Designing an antibody Fv against an AlpA family transcriptional regulator

The target is an AlpA family transcriptional regulator from Hyphomicrobiales, possibly a single domain of it: MPRTSGRIETISWVPRGLCKEEAAYYIGVGTTKFDELVADRRMPRGKKIDGRIVWDRVQLDMAFSDLAEAGENAIDAALRKAG

The starting Fv, with heavy and light chains each numbered sequentially: VH: EVQLVESGGGLVQPGGSLRLSCAASGFTFSDYDMNWVRQAPGKGLEWVGEINEKDYGGTTHYAESVKGRFTISRDDSKNSLYLQMNSLKTEDTAVYYCARFPYDTFYSDDEEYKYAPWGQGTTVTVSS VL: DIVMTQTPLSLSVTPGQPASISCKSSQSLNLSYRLRPLNWVLQKPGQSPQRLIYEVSNRDSGVPDRFSGSGSGTDFTLKISRVEAEDVGVYYCMQERATTTFGQGTKLEIK

The two are predicted to dock like this:
């Protein structure tokens, strides 16, 4: 960890890989809601690494920015059809 | 070698039932969503439904035309995908394919996730 | 449902000539975190379908470079720069933005 005196602030690494709980927290929802967003493709699936599922923060940022563009009606229509 | 092989097709009367199977080999079956697609004689391809992989709950989704009548299931221990078809109608007559449609993941470098195999199909005929 | 509309539905081409198939979706297929989920599938006579192009423009392994895909949003095109006899079959566009739907198919024949 960086020292806190003088000009040097605490430097923390922004995680690139997030577990489900971290990914949900990162986009501001609970894990149940996050699972729904993944299921209806408003959020990406995670990458599988040796039995773990890890979300890429960069992809979450992109998907979060897309939420208005994806359109609630388009997503609602796809979900209604898929059941 | 990745392979998908459908079986269980046949002749059935309207209102009847039939169960199709798809045997998978050459990949870790439980890691992939699986799909059923059908093709009526002389017609185009029609998506029937999907079943998600184990890490996403094995959740199923269906085309409206079959919802409530067809059930997709999987047995990951047997590398097998199933389609239970109930209350069959003449318009369900088709060749039924199983297929693996890749779901694009983080860093689409993974060659396995980009491979999209189809089976050879099994024929279902629904007639009186 | 996202409806996929192909034109033309039938195409007859002299060998060596180009061919072009249009596919329009009823809704935008754009996503920033996933390349545009629009694929092209070929079903040769008597065979199972096989994917040719994924994510709009990427050729599958073994697909000749005379095949190219392009487009974005709602408008997509498959082009064959020089049609060969082995290219006969029915071409489908296929979206995976929301569930899966196919276009009606375009039958390519040799004149």
């Amino acid at each position: 960890m960086p020292r806190t005196s003088g000009r040097i602030e605490t430097i923390s690494w922004v995680p690139r890989g997030l577990c489900k709980e971290e990914a949900a927290y990162y986009i501001g929802v609970g894990t149940t809601k996050f699972d729904e967003l993944v299921a209806d493709r408003r959020m990406p699936r995670g990458k599988k690494i040796d039995g773990r599922i890890v979300w890429d923060r960069v992809q979450l940022d992109m998907a979060f920015s897309d939420l208005a563009e994806a359109g609630e009606n388009a997503i609602d229509a796809a979900l209604r059809k898929a059941g | 070698e990745v392979q998908l092989v459908e079986s269980g097709g046949g002749l059935v009367q309207p209102g009847g039932s039939l169960r199709l199977s798809c045997a998978a080999s050459g990949f870790t079956f439980s890691d992939y969503d699986m799909n059923w697609v059908r093709q009526a004689p002389g017609k185009g391809l029609e998506w029937v439904g999907e079943i998600n992989e184990k890490d996403y709950g094995g959740t199923t989704h269906y085309a409206e035309s079959v919802k409530g009548r067809f059930t997709i299931s999987r047995d990951d221990s047997k590398n097998s995908l199933y389609l239970q078809m109930n209350s069959l109608k003449t318009e369900d007559t088709a060749v039924y394919y199983c297929a693996r449609f890749p779901y694009d993941t983080f860093y689409s470098d993974d060659e396995e996730y980009k491979y999209a195999p189809w089976g050879q199909g099994t024929t279902v005929t629904v007639s009186s | 449902d996202i409806v996929m509309t192909q034109t033309p539905l039938s195409l007859s081409v002299t060998p060596g000539q180009p061919a072009s198939i249009s596919c329009k979706s009823s809704q935008s297929l754009n996503l920033s975190y996933r390349l545009r989920p629009l694929n092209w599938v070929l079903q040769k006579p008597g065979q199972s379908p096989q994917r040719l192009i994924y994510e709009v423009s990427n050729r599958d392994s073994g697909v000749p470079d005379r095949f190219s895909g392009s487009g974005s949003g709602t408008d997509f095109t498959l082009k064959i720069s020089r049609v060969e006899a082995e290219d006969v079959g029915v071409y489908y566009c296929m979206q995976e933005r929301a569930t899966t739907t196919f276009g009606q198919g375009t039958k390519l024949e040799i004149k």

All structures and effects on binding described here are computed predictions, not measurements.

1. What happens when heavy Tyr56→His puts a smaller ring in CDR-H2? Prediction: The modelled interface deteriorates, and the starting design remains the running best. The tyrosine rests against target Val38 and Arg45 and hydrogen-bonds to the backbone of target Gly46. Histidine may be too short to do both jobs, but this candidate cannot be placed reliably on the target, so its contacts are unknown.

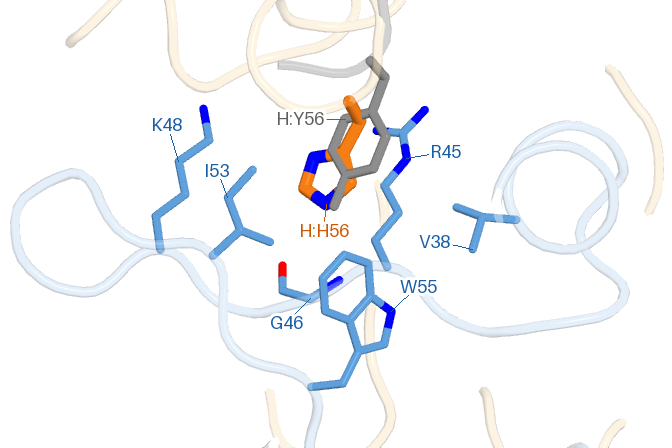
Heavy Tyr56→His, with the old side chain in gray, the new one in orange, and target residues including Val38, Arg45 and Gly46 in blue. Here and below, any dashes link polar atoms that lie close in one sampled model; the text counts only contacts that most of the models share.

2. Does it matter if heavy Asn52→Gln lengthens a CDR-H2 amide by one carbon? Prediction: Predicted affinity increases greatly, and this candidate becomes the running best. Asparagine only grazes target Arg45, whereas glutamine lies against target Ala39 and hydrogen-bonds to its backbone. The binder also shifts, bringing heavy Thr59 and His61 onto target Ala39 and light Tyr33 onto target Met62. Heavy Asp31 gives up its salt bridge to target Lys48, and heavy His61 and Tyr62 leave target Ala82. The extra reach probably lets the amide anchor this new arrangement.

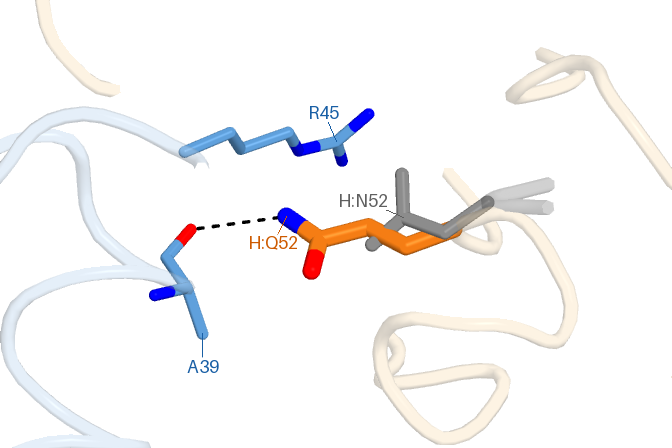
Heavy Asn52→Gln with target Ala39 and Arg45.

3. With target Arg45 nearby, how does an acid fare in heavy Tyr56→Asp? Prediction: The modelled interface deteriorates sharply against the running best. Aspartate touches target Arg45 and forms a salt bridge with it, but loses the tyrosine's packing against target Val38 and Ile53 and its hydrogen bond to the Gly46 backbone. A charge pair apparently cannot make up for the large ring and its hydroxyl.

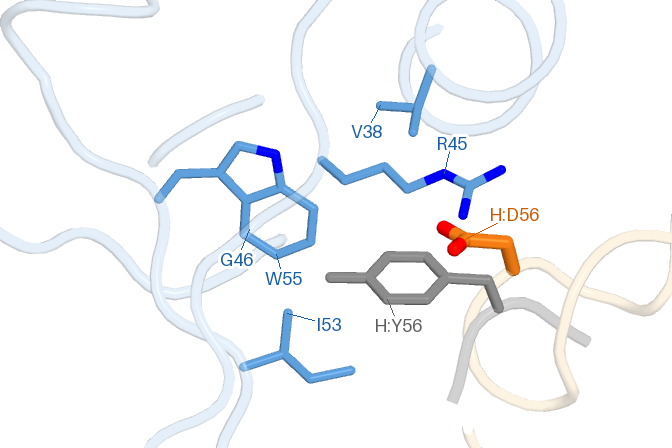
Heavy Tyr56→Asp among target Val38, Arg45, Gly46 and Ile53.

4. What follows when heavy Tyr103→Phe removes a hydroxyl from CDR-H3? Prediction: Predicted affinity is essentially unchanged, and the running best keeps its tyrosine. Either ring lies against target Arg41 and Arg45, which suggests that the hydroxyl adds little. Aromatic faces generally make good partners for the flat, positively charged end of arginine.

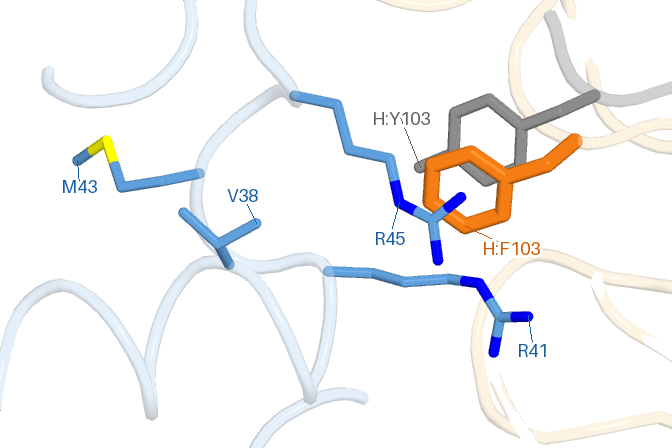
Heavy Tyr103→Phe with target Val38, Arg41, Met43 and Arg45.

5. How does CDR-L1 respond when light Tyr33→Lys trades a ring for a flexible, positive side chain? Prediction: Predicted affinity decreases, so the replacement is dropped. Tyrosine hydrogen-bonds to the backbone of target Arg41 and nestles against target Met43, Pro44, Met62 and Ala63. With lysine the binder sits differently, and the new residue meets target Asp66 and Glu69, making a backbone-to-backbone hydrogen bond with the former. These acidic neighbours seem a poor exchange for the hydrophobic patch.

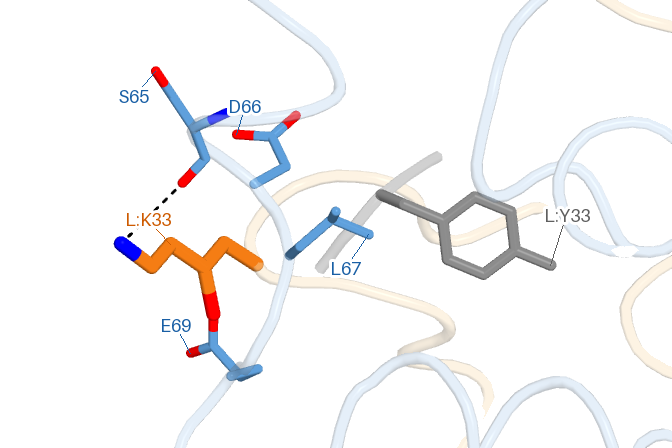
Light Tyr33→Lys near target Asp66 and Glu69, with the old binder overlaid on the new pose.

6. Next door, what comes of removing a positive charge with light Arg34→Tyr? Prediction: The modelled interface holds about level, and the running best stands. Arginine sits near the like charge of target Arg41, while tyrosine finds no lasting partner. Elsewhere, heavy His61 moves from target Ala39 to Ala82 and Gly83, and heavy Tyr62 regains its backbone hydrogen bond with target Ala82. Any relief from repulsion may be small, or offset by this rearrangement.

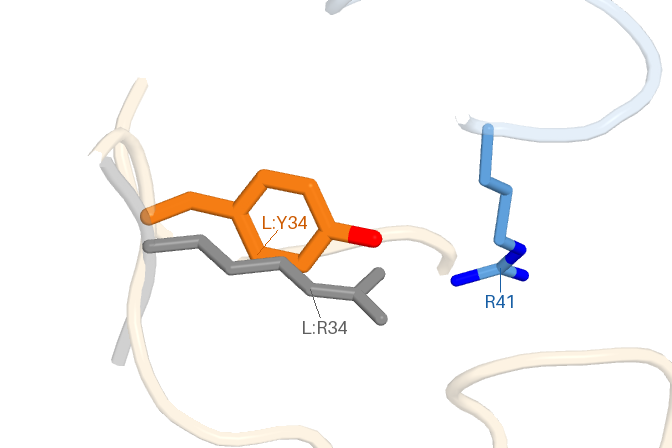
Light Arg34→Tyr with target Arg41.

7. What if light Arg97→Gly removes a CDR-L3 side chain altogether? Prediction: The modelled interface improves, and the replacement joins heavy Gln52 in the running best. Arginine merely brushes target Arg41 and Ala70, but glycine hydrogen-bonds to target Arg41 through its own backbone. Having no side chain plausibly gives the loop the room or flexibility to make that bond.

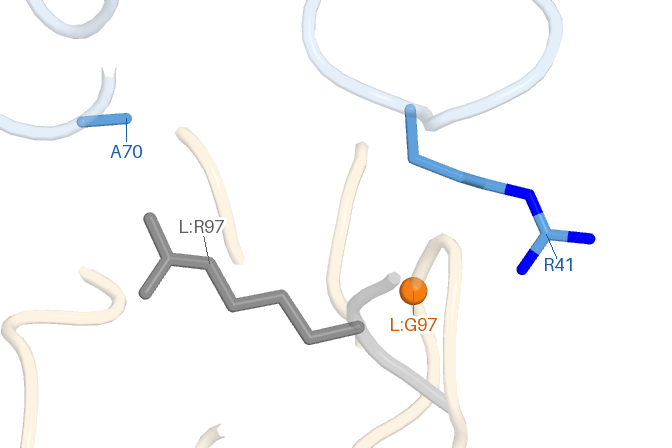
Light Arg97→Gly with target Arg41 and Ala70.

8. Does adding a charge to CDR-L2 through light Asn58→Lys make a difference? Prediction: Predicted affinity stays about where it was, and the lysine is not carried forward. Neither residue keeps up a contact with the target, so the new charge presumably has nothing to act on.

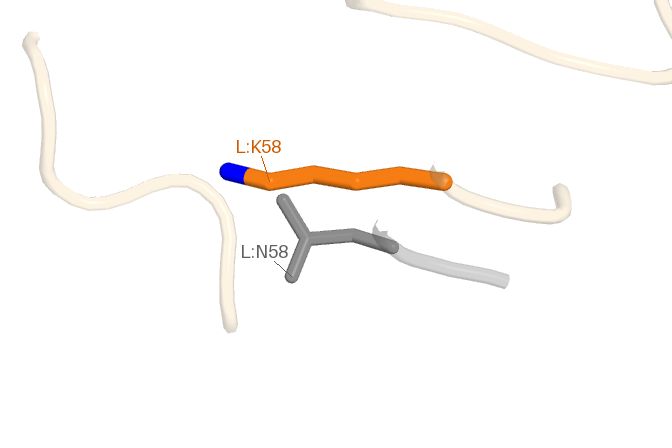
Light Asn58→Lys, with no target residue close enough to draw.

9. How does a larger, polar residue suit CDR-L3 in light Ala98→Asn? Prediction: This candidate shows a decrease in predicted affinity and is set aside. Alanine fits against target Asp40, whereas asparagine makes only glancing contact with target Asp40 and Arg41. The amide seems to disturb a close fit without earning a hydrogen bond in return.

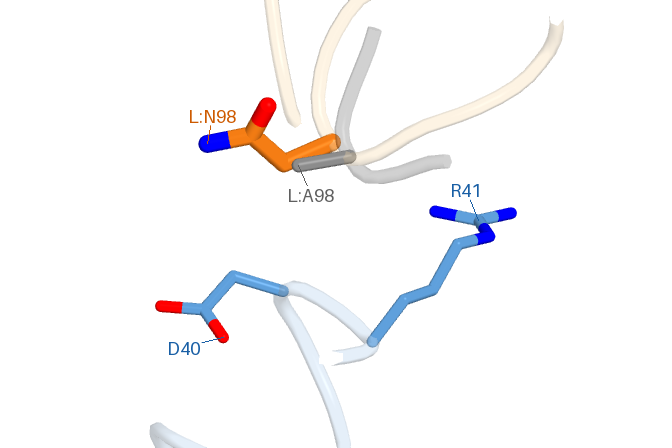
Light Ala98→Asn beside target Asp40 and Arg41.

10. What does light Leu31→Lys do in CDR-L1, close to target Asp66? Prediction: There is no appreciable change in the modelled interface, and leucine stays. Leucine hardly reaches target Asp66, and lysine only skims it and target Arg41, although heavy Tyr56 picks up contact with target Ile53. No salt bridge forms at the lysine, a reminder that nearby opposite charges do not always pair.

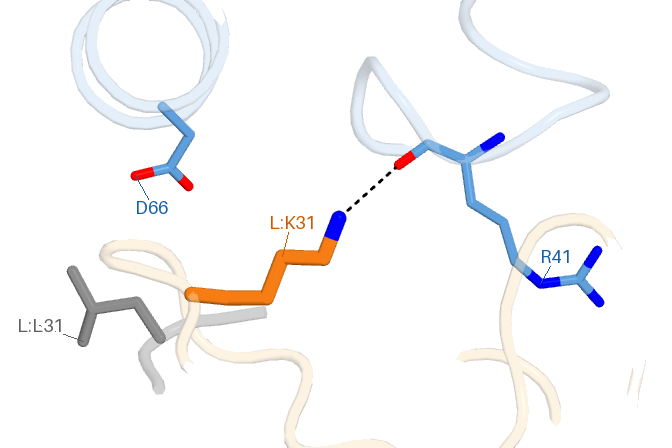
Light Leu31→Lys near target Arg41 and Asp66, with the old binder overlaid on the new pose.

11. What happens when heavy Gln52→Glu swaps the amide for an acid of the same length? Prediction: Predicted affinity decreases steeply, and the running best retains glutamine. Glutamate forms a salt bridge with target Arg45, but the hydrogen bond to the target Ala39 backbone disappears, as does the contact of heavy Thr59 with that alanine. Charged glutamate cannot donate a hydrogen bond from its side chain. Taken with the shorter asparagine, this suggests that the position needs both reach and a donor.

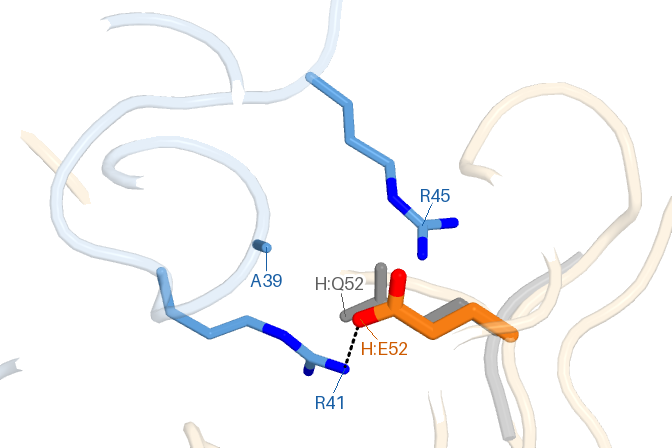
Heavy Gln52→Glu with target Ala39, Arg41 and Arg45.

12. How does a compact, branched side chain compare with the ring in heavy Tyr103→Val? Prediction: The modelled interface deteriorates, so tyrosine remains. Valine still meets target Arg45 but no longer reaches target Arg41. Since phenylalanine is tolerated, what counts is probably a ring broad enough to span these arginines.

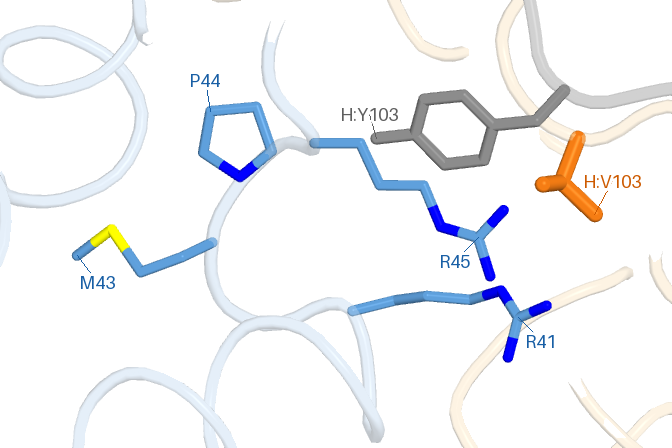
Heavy Tyr103→Val with target Arg41, Met43, Pro44 and Arg45.

13. What is the effect of heavy Asp55→Glu, which keeps a CDR-H2 charge but extends its reach? Prediction: Predicted affinity decreases, and aspartate is kept. Both acids lie against target Lys48 and Ile53, but only aspartate makes the salt bridge to that lysine. The extra carbon likely carries the carboxylate out of position.

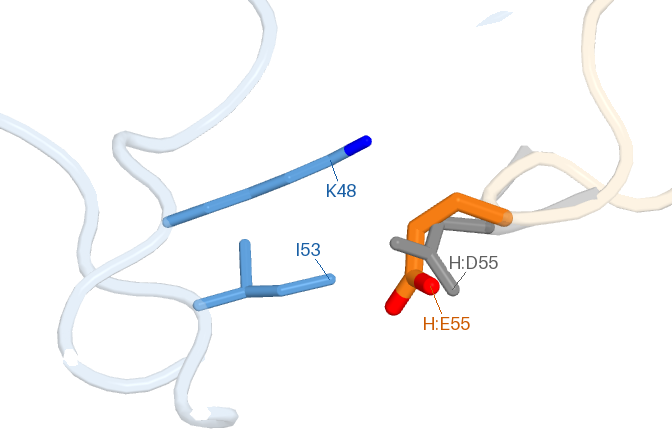
Heavy Asp55→Glu beside target Lys48 and Ile53.

14. Does CDR-L3 notice the methyl group added by light Gly97→Ala? Prediction: With alanine the modelled interface deteriorates, and glycine holds its place. The backbone hydrogen bond to target Arg41 gives way to a faint contact. Neutral alanine and charged arginine both lack this bond, which points to glycine's small size or backbone freedom more than to the removal of a charge.

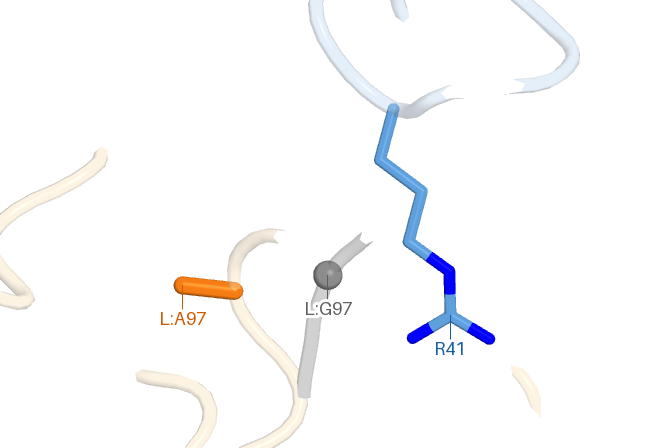
Light Gly97→Ala with target Arg41.

15. How does a long, basic side chain fare in heavy Tyr56→Lys? Prediction: Predicted affinity decreases greatly, leaving the running best as it is. No trustworthy bound arrangement emerges, so any explanation is tentative. Lysine lacks the ring that lies against target Val38 and Arg45 and the hydroxyl suited to the target Gly46 backbone, and it may be repelled by target Arg45 and Lys48.

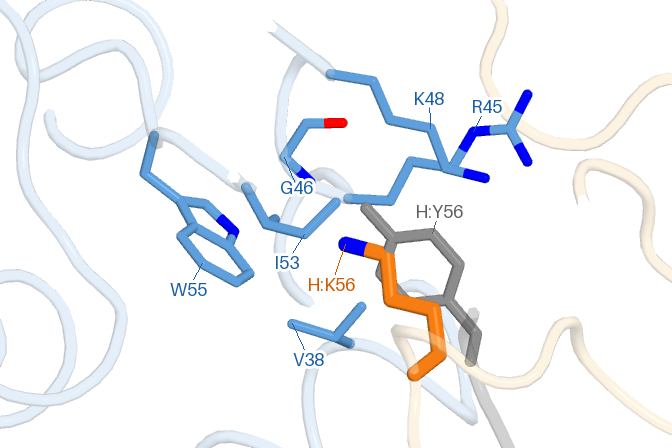
Heavy Tyr56→Lys among target Val38, Arg45, Gly46 and Lys48.

The best design overall carries heavy Asn52→Gln + light Arg97→Gly: VH: EVQLVESGGGLVQPGGSLRLSCAASGFTFSDYDMNWVRQAPGKGLEWVGEIQEKDYGGTTHYAESVKGRFTISRDDSKNSLYLQMNSLKTEDTAVYYCARFPYDTFYSDDEEYKYAPWGQGTTVTVSS VL: DIVMTQTPLSLSVTPGQPASISCKSSQSLNLSYRLRPLNWVLQKPGQSPQRLIYEVSNRDSGVPDRFSGSGSGTDFTLKISRVEAEDVGVYYCMQEGATTTFGQGTKLEIK

Its modelled interface improves greatly on that of the starting design, though it is predicted with only moderate confidence.

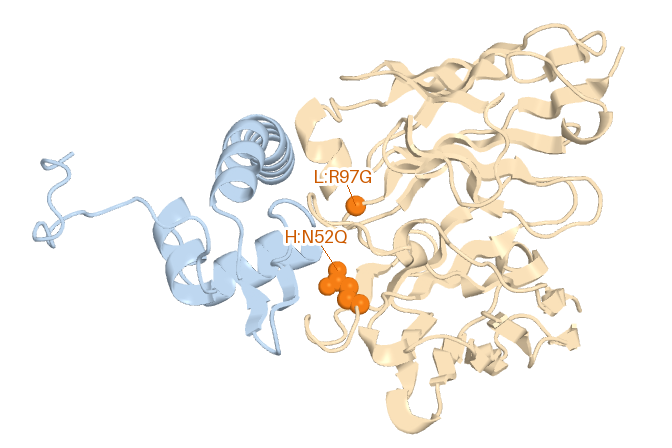
The whole final complex, with the target in pale blue, the binder in pale orange, and heavy Gln52 and light Gly97 marked by orange spheres.

What, then, does this target want from a binder? In CDR-H2, the predictions favor glutamine at heavy 52 to reach the backbone of target Ala39, a short acid at heavy 55 for target Lys48, and tyrosine at heavy 56 against target Val38, Arg45 and Gly46. Around target Arg41 and Arg45, they favor an aromatic ring at heavy 103, alongside salt bridges from heavy Asp33, Glu50 and Glu53, which no candidate tests. On the light chain, they favor glycine at 97 for a backbone bond to target Arg41 and a small residue at 98 against target Asp40. Tyrosine is also preferred to lysine at light 33, although it is not among the final model's main contacts.

The predictions argue against trading packing or backbone hydrogen bonds for a salt bridge to target Arg45, giving up the large rings at heavy 56 and 103, lengthening the acid at heavy 55, or adding bulk at light 97 and 98.